Engineer: The binder covers a helix and nearby strands of the arsenical resistance operon repressor from Euzebya pacifica, a surface with several basic side chains. The design is a 90-residue minibinder.

The target sequence is: MNAAVDVDLTVEQLRVFTDPLRLRIIQLLAGEELCTCHLVEETGAKQPTVSHHLRILREAGMVEAEREGAYTWYRLVAGPISRTGQALETIGQQATEAARLRRPCG

The starting binder is: GPEETAERKKRLDAAKKALEEGKSPDEAMEPLLKDQQAFARKNKADIEELSDEELQEMYDTAKKPGFEIDDNDVALEFAFGAELARRRNA

A model of the two together, with the target as the first chain:
Amino acid sequence: MNAAVDVDLTVEQLRVFTDPLRLRIIQLLAGEELCTCHLVEETGAKQPTVSHHLRILREAGMVEAEREGAYTWYRLVAGPISRTGQALETIGQQATEAARLRRPCG
Amino acid sequence: GPEETAERKKRLDAAKKALEEGKSPDEAMEPLLKDQQAFARKNKADIEELSDEELQEMYDTAKKPGFEIDDNDVALEFAFGAELARRRNA
Repeated sequence: MNAAVDVDLTVEQLRVFTDPLRLRIIQLLAGEELCTCHLVEETGAKQPTVSHHLRILREAGMVEAEREGAYTWYRLVAGPISRTGQALETIGQQATEAARLRRPCG
Repeated sequence: GPEETAERKKRLDAAKKALEEGKSPDEAMEPLLKDQQAFARKNKADIEELSDEELQEMYDTAKKPGFEIDDNDVALEFAFGAELARRRNA
């Protein structure tokens, strides 16, 4: 049985990473927990746009929000990111193992 | 800012309490409607700069049901929807 058929990776999982601003937010949150205002300042994007991308990340389970006093803090959740990375790594390893594997044409 | 976030949280908490006390949904939600309008006014210029495609995507995301409320969720659907309606009527 070819394990490549069983790799759990979807286009929707990958699309979370493809927006340049959303990728930048992910990178910023990988280094520290931040509020919306920090993200607006660091990215130069407008607040409604930052809030939109944070909603997408929260919906994907990649970001969590925590209220502390007057501020909402956002943090990156490692699990979904690590799982996507492992799925991509598995595909690469399978390609190496499949070198010169060919079935007959025709 | 911090002061606006604290005010929205107070109004959300008050709306939840009012529903628990048996008040009508309209009575519970009235303060939050003011927050939605204030958010839309504050961000109007920035929202107007979005392309039709960006705005539609952001609206579709904001209207999804069953998601946890944070500082901006109450107002996002309203603000994006209002601008979409303005563009359709232009």

How do the two fit together?

Analyst: Binder helices 3, 4 and 5 and a connecting loop cover the target from about K46 to E59, with further contacts on the strands. All structures and binding outcomes here are computed rather than measured. Each round edits the current lead, initially the starting binder, and is compared with it.

Engineer: Does I47M make this a weaker binder?

Analyst: Yes, it is predicted to be weaker. Binder I47, in helix 3, rests against target P48, and with methionine there the complex has no reliable arrangement. A compact, branched side chain may suit the proline ring better than a long, flexible one. I47 stays.

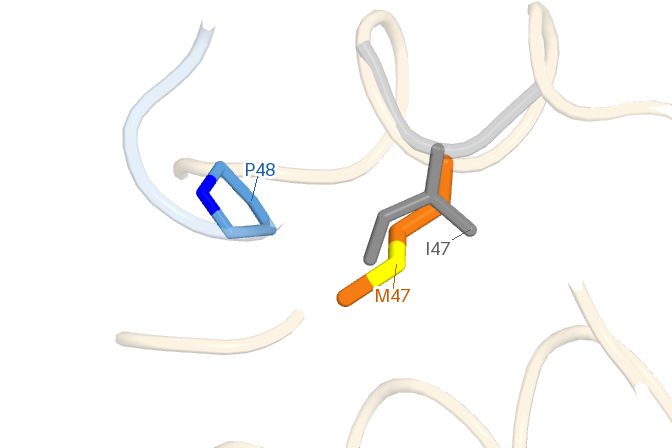
I47M beside target P48, with the old side chain gray, the new one orange and target residues blue. The close-ups each come from a single predicted structure, whose polar contacts are dashed; a bond that most other predictions lack is treated as absent in the text.

Engineer: What is your verdict on D46S with F67L: a help, a hindrance or neither?

Analyst: Neither, really, in the prediction. In helix 3, serine touches target K46 as the aspartate does. In the binder's loop, leucine lies against target R55, R58 and E59 just as phenylalanine does. Those preserved contacts may explain the similar result. Neither edit is kept.

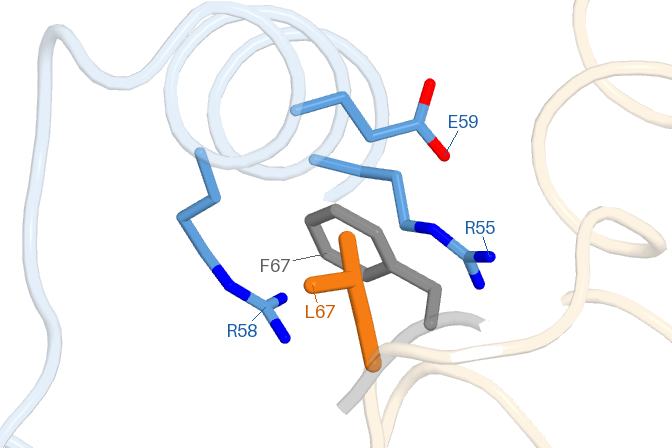
F67L with target R55, R58 and E59.

Engineer: Are E57R and N72I together expected to increase affinity?

Analyst: Yes, an increase is expected, though the contacts don't explain it. Binder position 57, in helix 4, only grazes target H52 either way. In helix 5, N72 brushes target Q47 and S51, and isoleucine only S51. Binder D46 gains contact with target P48, while binder P2 leaves target Y71 and binder D70 loses its hydrogen bond to target Y74. Both edits enter the current lead, with no way to divide the credit.

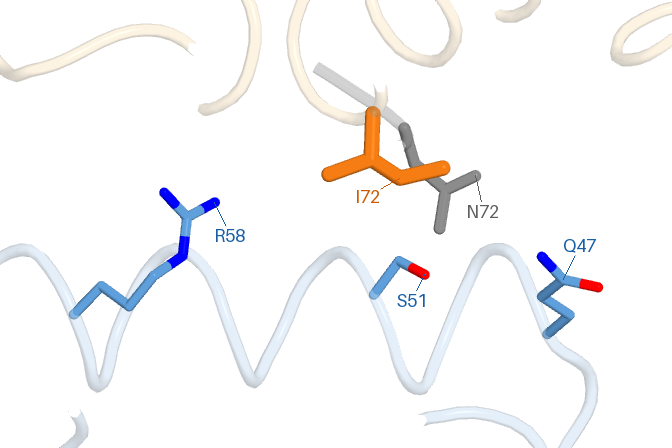
N72I with target Q47, S51 and R58.

Engineer: Do M58V and T61D weaken binding?

Analyst: Yes, predicted binding is far weaker. In helix 4, M58 lies against target T49 and H52, while T61 touches H52 and makes a backbone hydrogen bond with target R55. The variant cannot be placed with confidence. Valine may lack methionine's reach, and aspartate may bring charge into a tightly packed spot. Both are dropped.

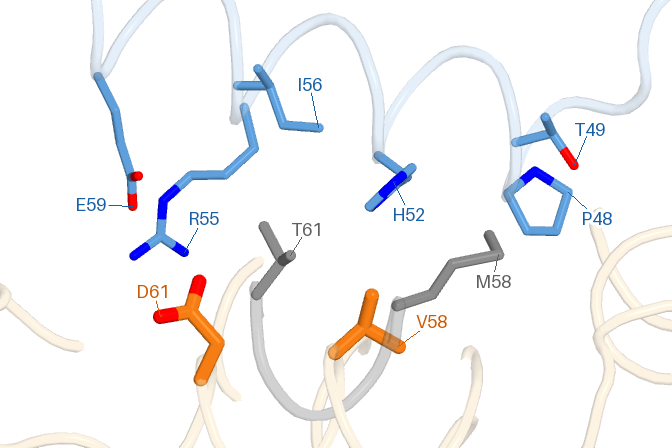
T61D and M58V laid onto the earlier design's pose, with target P48, T49, H52, R55, I56 and E59.

Engineer: Are D71Q and L76R a help, a hindrance or neither?

Analyst: A large hindrance, as modelled. In helix 5, D71 forms a salt bridge with target R67, and L76 sits against target P48 and S51. No dependable binding mode emerges after the edits. Removing an acid and adding an arginine plausibly suits this basic surface poorly, so the current lead stands.

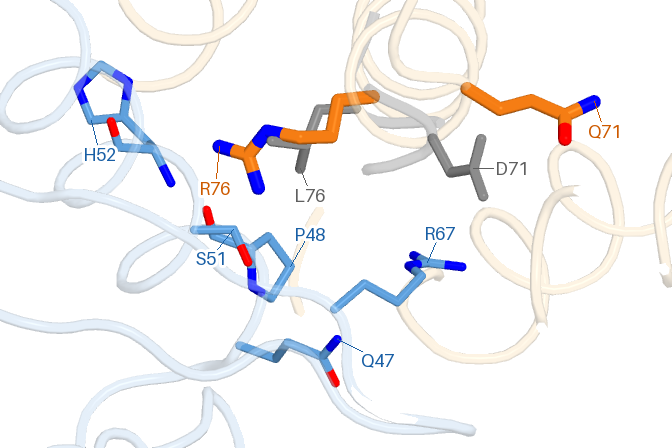
L76R and D71Q overlaid on the earlier design's pose, with target Q47, P48, S51, H52 and R67.

Engineer: Should F80V raise affinity?

Analyst: No, a decrease is expected. The F80 ring in binder helix 5 meets target P48, whereas valine makes no lasting contact, probably because it is too short. Other contacts shift: binder M58 trades target T49 for P48, and binder E49 and L76 pick up target K46 and H52, respectively. F80 stays.

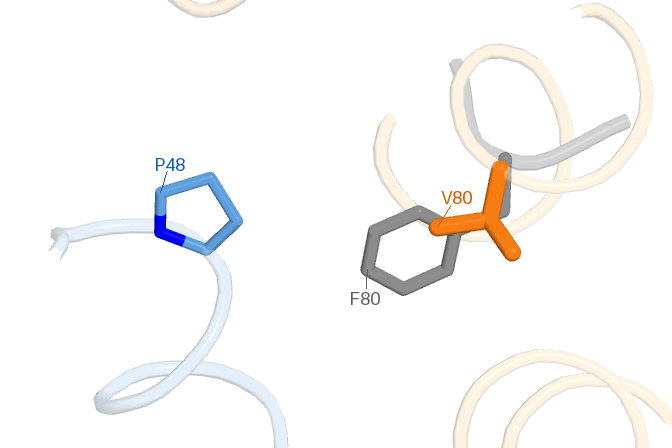
F80V beside target P48.

Engineer: Is the binder weaker with I72M?

Analyst: Not weaker, just about equivalent in the prediction. Methionine settles against target S51, which isoleucine only skims, and binder D46 gains a salt bridge with target K46. The added contacts bring no clear advantage, so the current lead keeps I72.

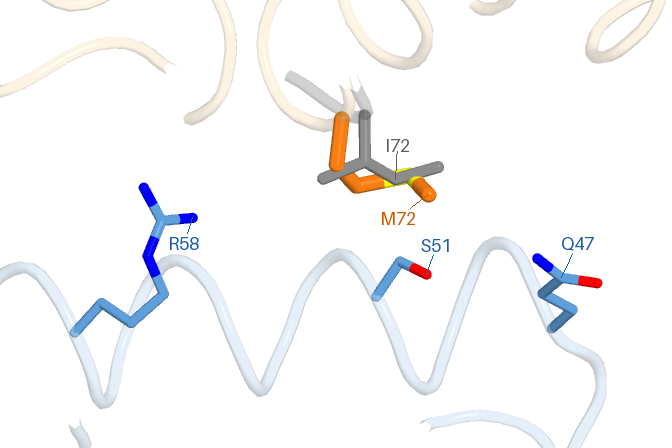
I72M with target Q47, S51 and R58.

Engineer: How do you judge L50V with R57E?

Analyst: A predicted hindrance. Binder L50, in a loop, lightly touches target T49, and valine has no persistent contact. Binder position 57 still grazes target H52, while binder M58 loses target T49. The smaller loop residue might support M58 less well, but the charge reversal could also matter. Neither is kept.

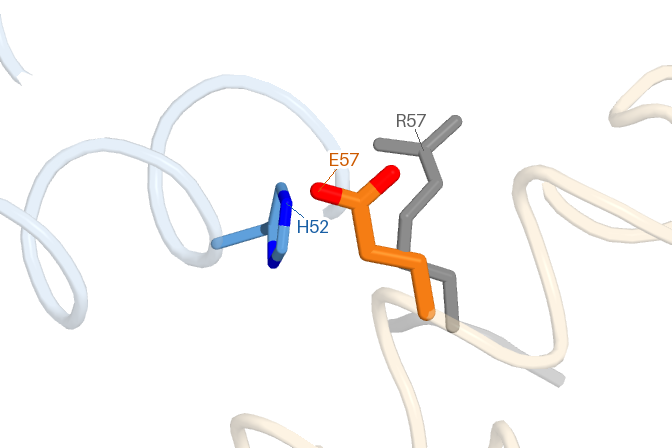
R57E beside target H52.

Engineer: Is higher affinity expected from R57Y with I72L?

Analyst: No, a large decrease is expected. Binder R57 and I72 make only glancing contact with target H52 and S51, respectively, yet the variant has no trustworthy placement. Such light contacts don't account for so large a loss. The current lead is unchanged.

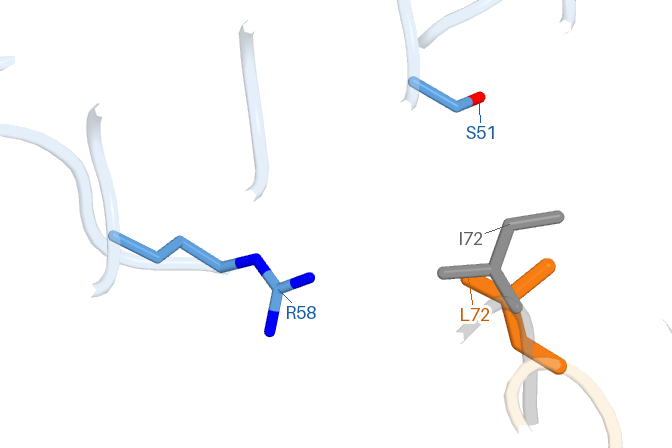
I72L laid onto the earlier design's pose, with target S51 and R58.

Engineer: Does N43R with F67N give a weaker binder?

Analyst: Yes, a much weaker one by prediction. Binder N43, in helix 3, rests on target P48, and binder F67 covers target R55, R58 and E59. Where the variant sits is uncertain. Arginine may crowd the proline, and asparagine lacks the nonpolar surface that phenylalanine or leucine can offer the carbon stems of those charged residues. Both edits are discarded.

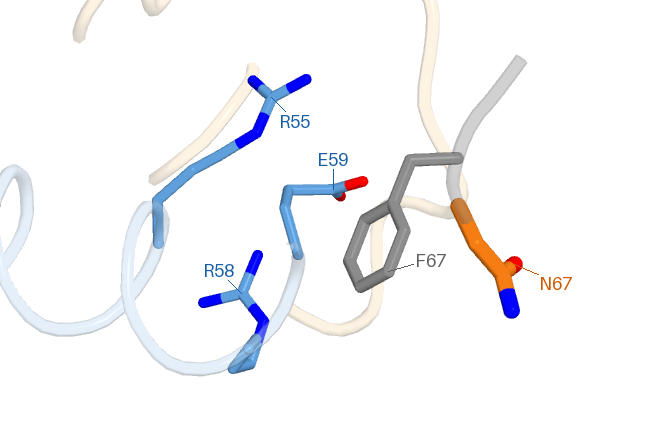
F67N with target R55, R58 and E59.

Engineer: Do K34E and K63S help, hinder or do neither?

Analyst: They are predicted to help. Neither position 34 in binder helix 3 nor 63 in helix 4 holds a contact with the target, before or after. Replacing two lysines makes the binder more negative, which may favor a basic surface at longer range, though that is only an inference. Both join the current lead.

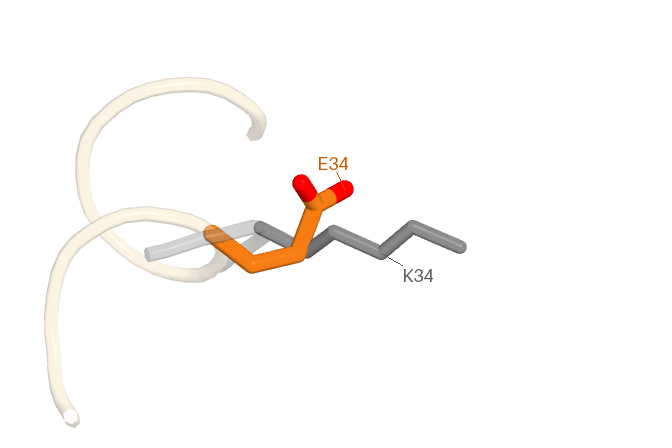
K34E, with no target residue close enough to be drawn.

Engineer: Is E68S expected to increase affinity?

Analyst: No, a decrease is expected. This binder loop position only brushes target R58 with either side chain, so direct contacts say little. Glutamate may attract the nearby arginine even without a salt bridge. E68 stays.

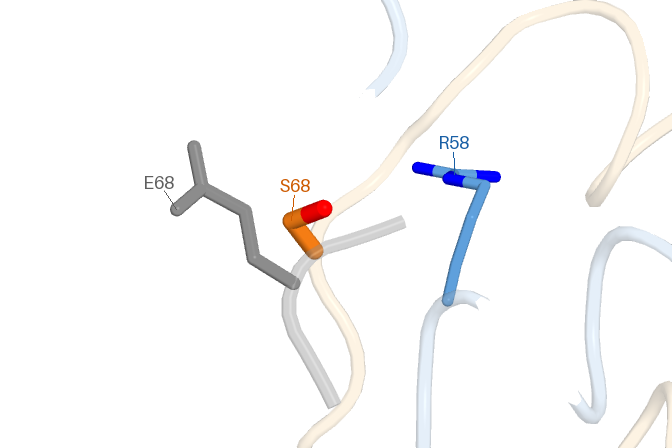
E68S beside target R58.

Engineer: Do I47L and T61A make binding weaker?

Analyst: Yes, far weaker as computed. Binder I47 meets target P48, and binder T61 meets target H52 and has the backbone hydrogen bond with R55. The variant finds no convincing fit. Leucine branches differently, and alanine keeps the backbone but offers less side chain for packing; either could be responsible. Neither carries forward.

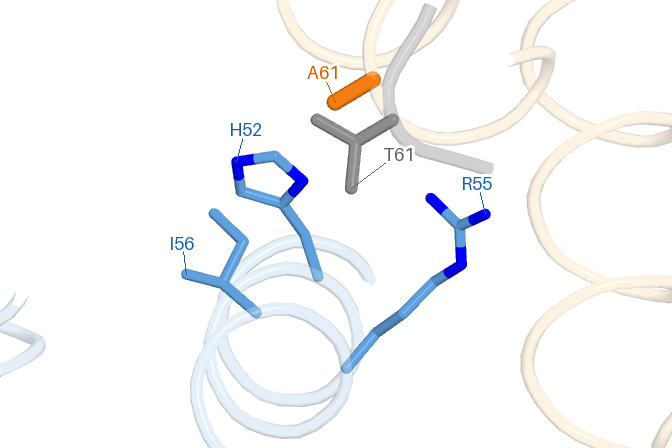
T61A with target H52, R55 and I56.

Engineer: What is the verdict on P2E with D73E?

Analyst: A hindrance, by prediction. Binder P2, in helix 1, sits against target G69, which glutamate scarcely reaches, and binder T5 loses target R67. In helix 5, E73 retains the salt bridges of D73 with target R55 and R58. The cost could come from loosening helix 1 or from accommodating a longer acid. Both are dropped.

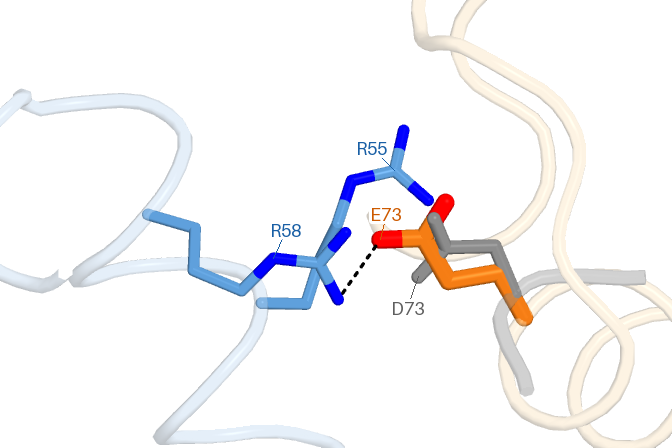
D73E with target R55 and R58.

Engineer: Would you expect I72N to raise affinity?

Analyst: Yes, a large increase is expected. Isoleucine lies against target S51, while the restored asparagine hydrogen bonds to target T72 on a strand. Binder D35 gains a salt bridge with target R67, which binder T5 leaves, and binder F39 and T61 gain target Q47 and I56, respectively. A short polar side chain may let the interface seat better. The starting binder has N72 without that hydrogen bond, so its surroundings probably matter. This becomes the current lead.

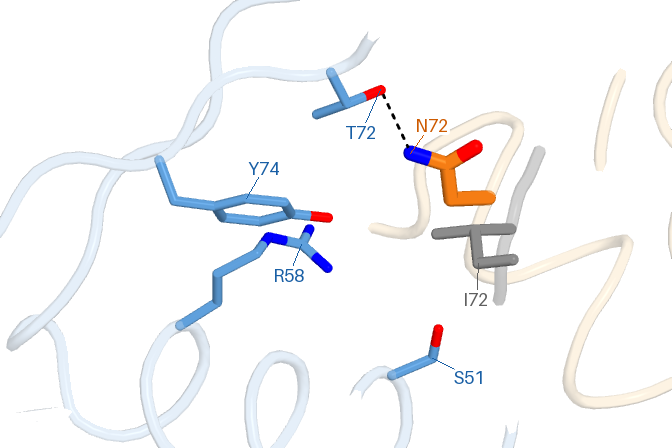
I72N with target S51, R58, T72 and Y74.

Engineer: Is the binder weaker with K42L and L50F?

Analyst: Yes, it is modelled as weaker. K42, in binder helix 3, hydrogen bonds to target Q47, which a leucine side chain cannot do. Binder F50 presses on target K46 and P48, where L50 only grazes target T49, and binder E49 gains a salt bridge with K46. However, binder F39 and N43 lose target Q47 and P48, so the gains may come at the expense of helix 3. The current lead stands.

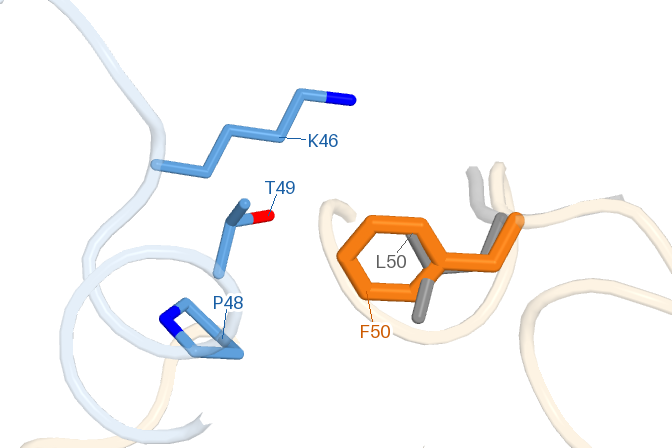
L50F with target K46, P48 and T49.

Engineer: Is D70F with N72Q a help, a hindrance or neither?

Analyst: A large predicted hindrance. Binder loop residue D70 gives up a salt bridge with target R58, and phenylalanine instead touches target R58, A65, R67 and T72. Binder Q72 hydrogen bonds to target S51 in place of T72, and binder D35 loses its bridge to target R67. The extra packing apparently cannot replace those polar pairings. Neither edit is kept.

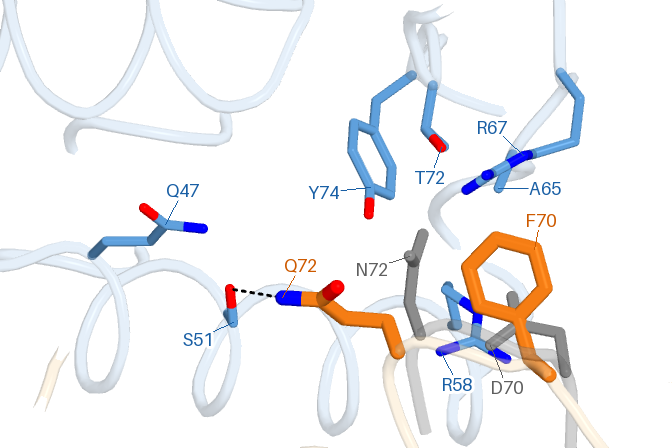
D70F and N72Q with target residues including S51, R58, A65, R67 and T72.

Engineer: Are D35Y and E68S expected to increase affinity?

Analyst: No, a large decrease is expected. Binder D35, in helix 3, pairs with target R67, and binder E68 skims target R58. With both acids gone, the binder's placement is unresolved. E68S is unfavorable alone in an earlier round, and losing the salt bridge plausibly adds to the cost. Both are rejected.

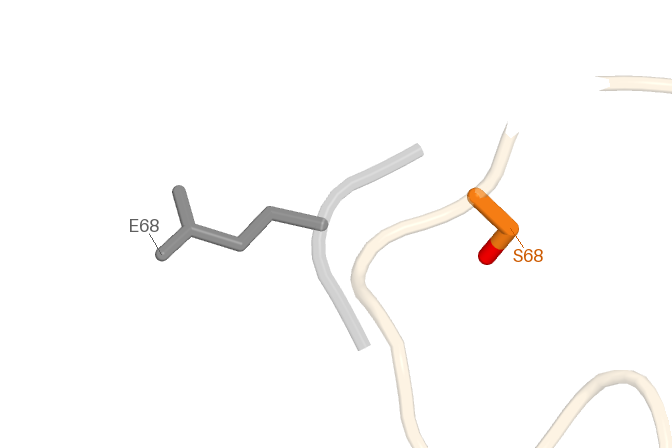
E68S laid onto the earlier design's pose, with no target residue near enough to be drawn.

Engineer: Which design comes out best overall?

Analyst: The current lead from the I72N round, which has a confidently modelled interface and is predicted to bind far better than the start. It carries K34E, E57R and K63S, with position 72 back to asparagine.

Its sequence is: GPEETAERKKRLDAAKKALEEGKSPDEAMEPLLEDQQAFARKNKADIEELSDEELQRMYDTASKPGFEIDDNDVALEFAFGAELARRRNA

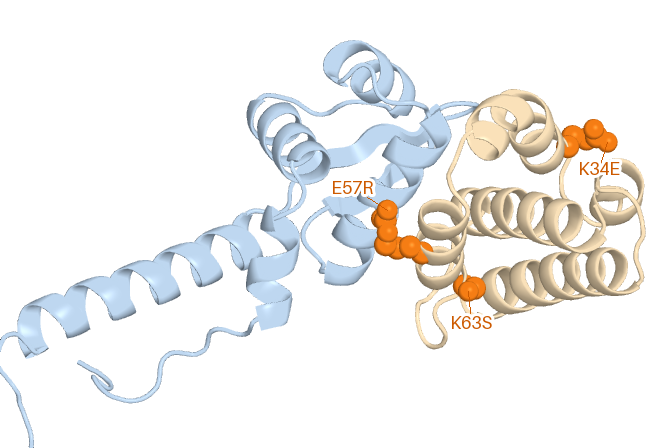
The whole final complex, with the target pale blue, the binder pale orange and side chains that differ from the start as orange spheres.

Engineer: What does this target want from a binder?

Analyst: The predictions favor acids facing its basic residues: binder D70 and D73 at target R58, D73 also at target R55, and binder D35 and D71 at target R67. They favor keeping E68 nearby, and a more negative binder may help from a distance. Charge still has to suit its location, since binder K64 pairs with target E59, binder K42 hydrogen bonds to target Q47, and the best design carries R57.

They also favor close packing around target P48, especially from binder I47 and F80, with N43 alongside, and around target H52 from binder M58 and T61. Binder position 67 appears to need a sizeable nonpolar side chain, phenylalanine or leucine. Position 72 does best in the final setting as an asparagine reaching target T72.

They argue against shrinking binder F80, reshaping I47, putting charge at the packed positions 43, 61 and 76, or trading salt bridges and hydrogen bonds for bulk. The evidence is most direct at binder positions 47, 68, 72 and 80, where single edits isolate the effect; elsewhere it rests on paired edits and modelled contacts.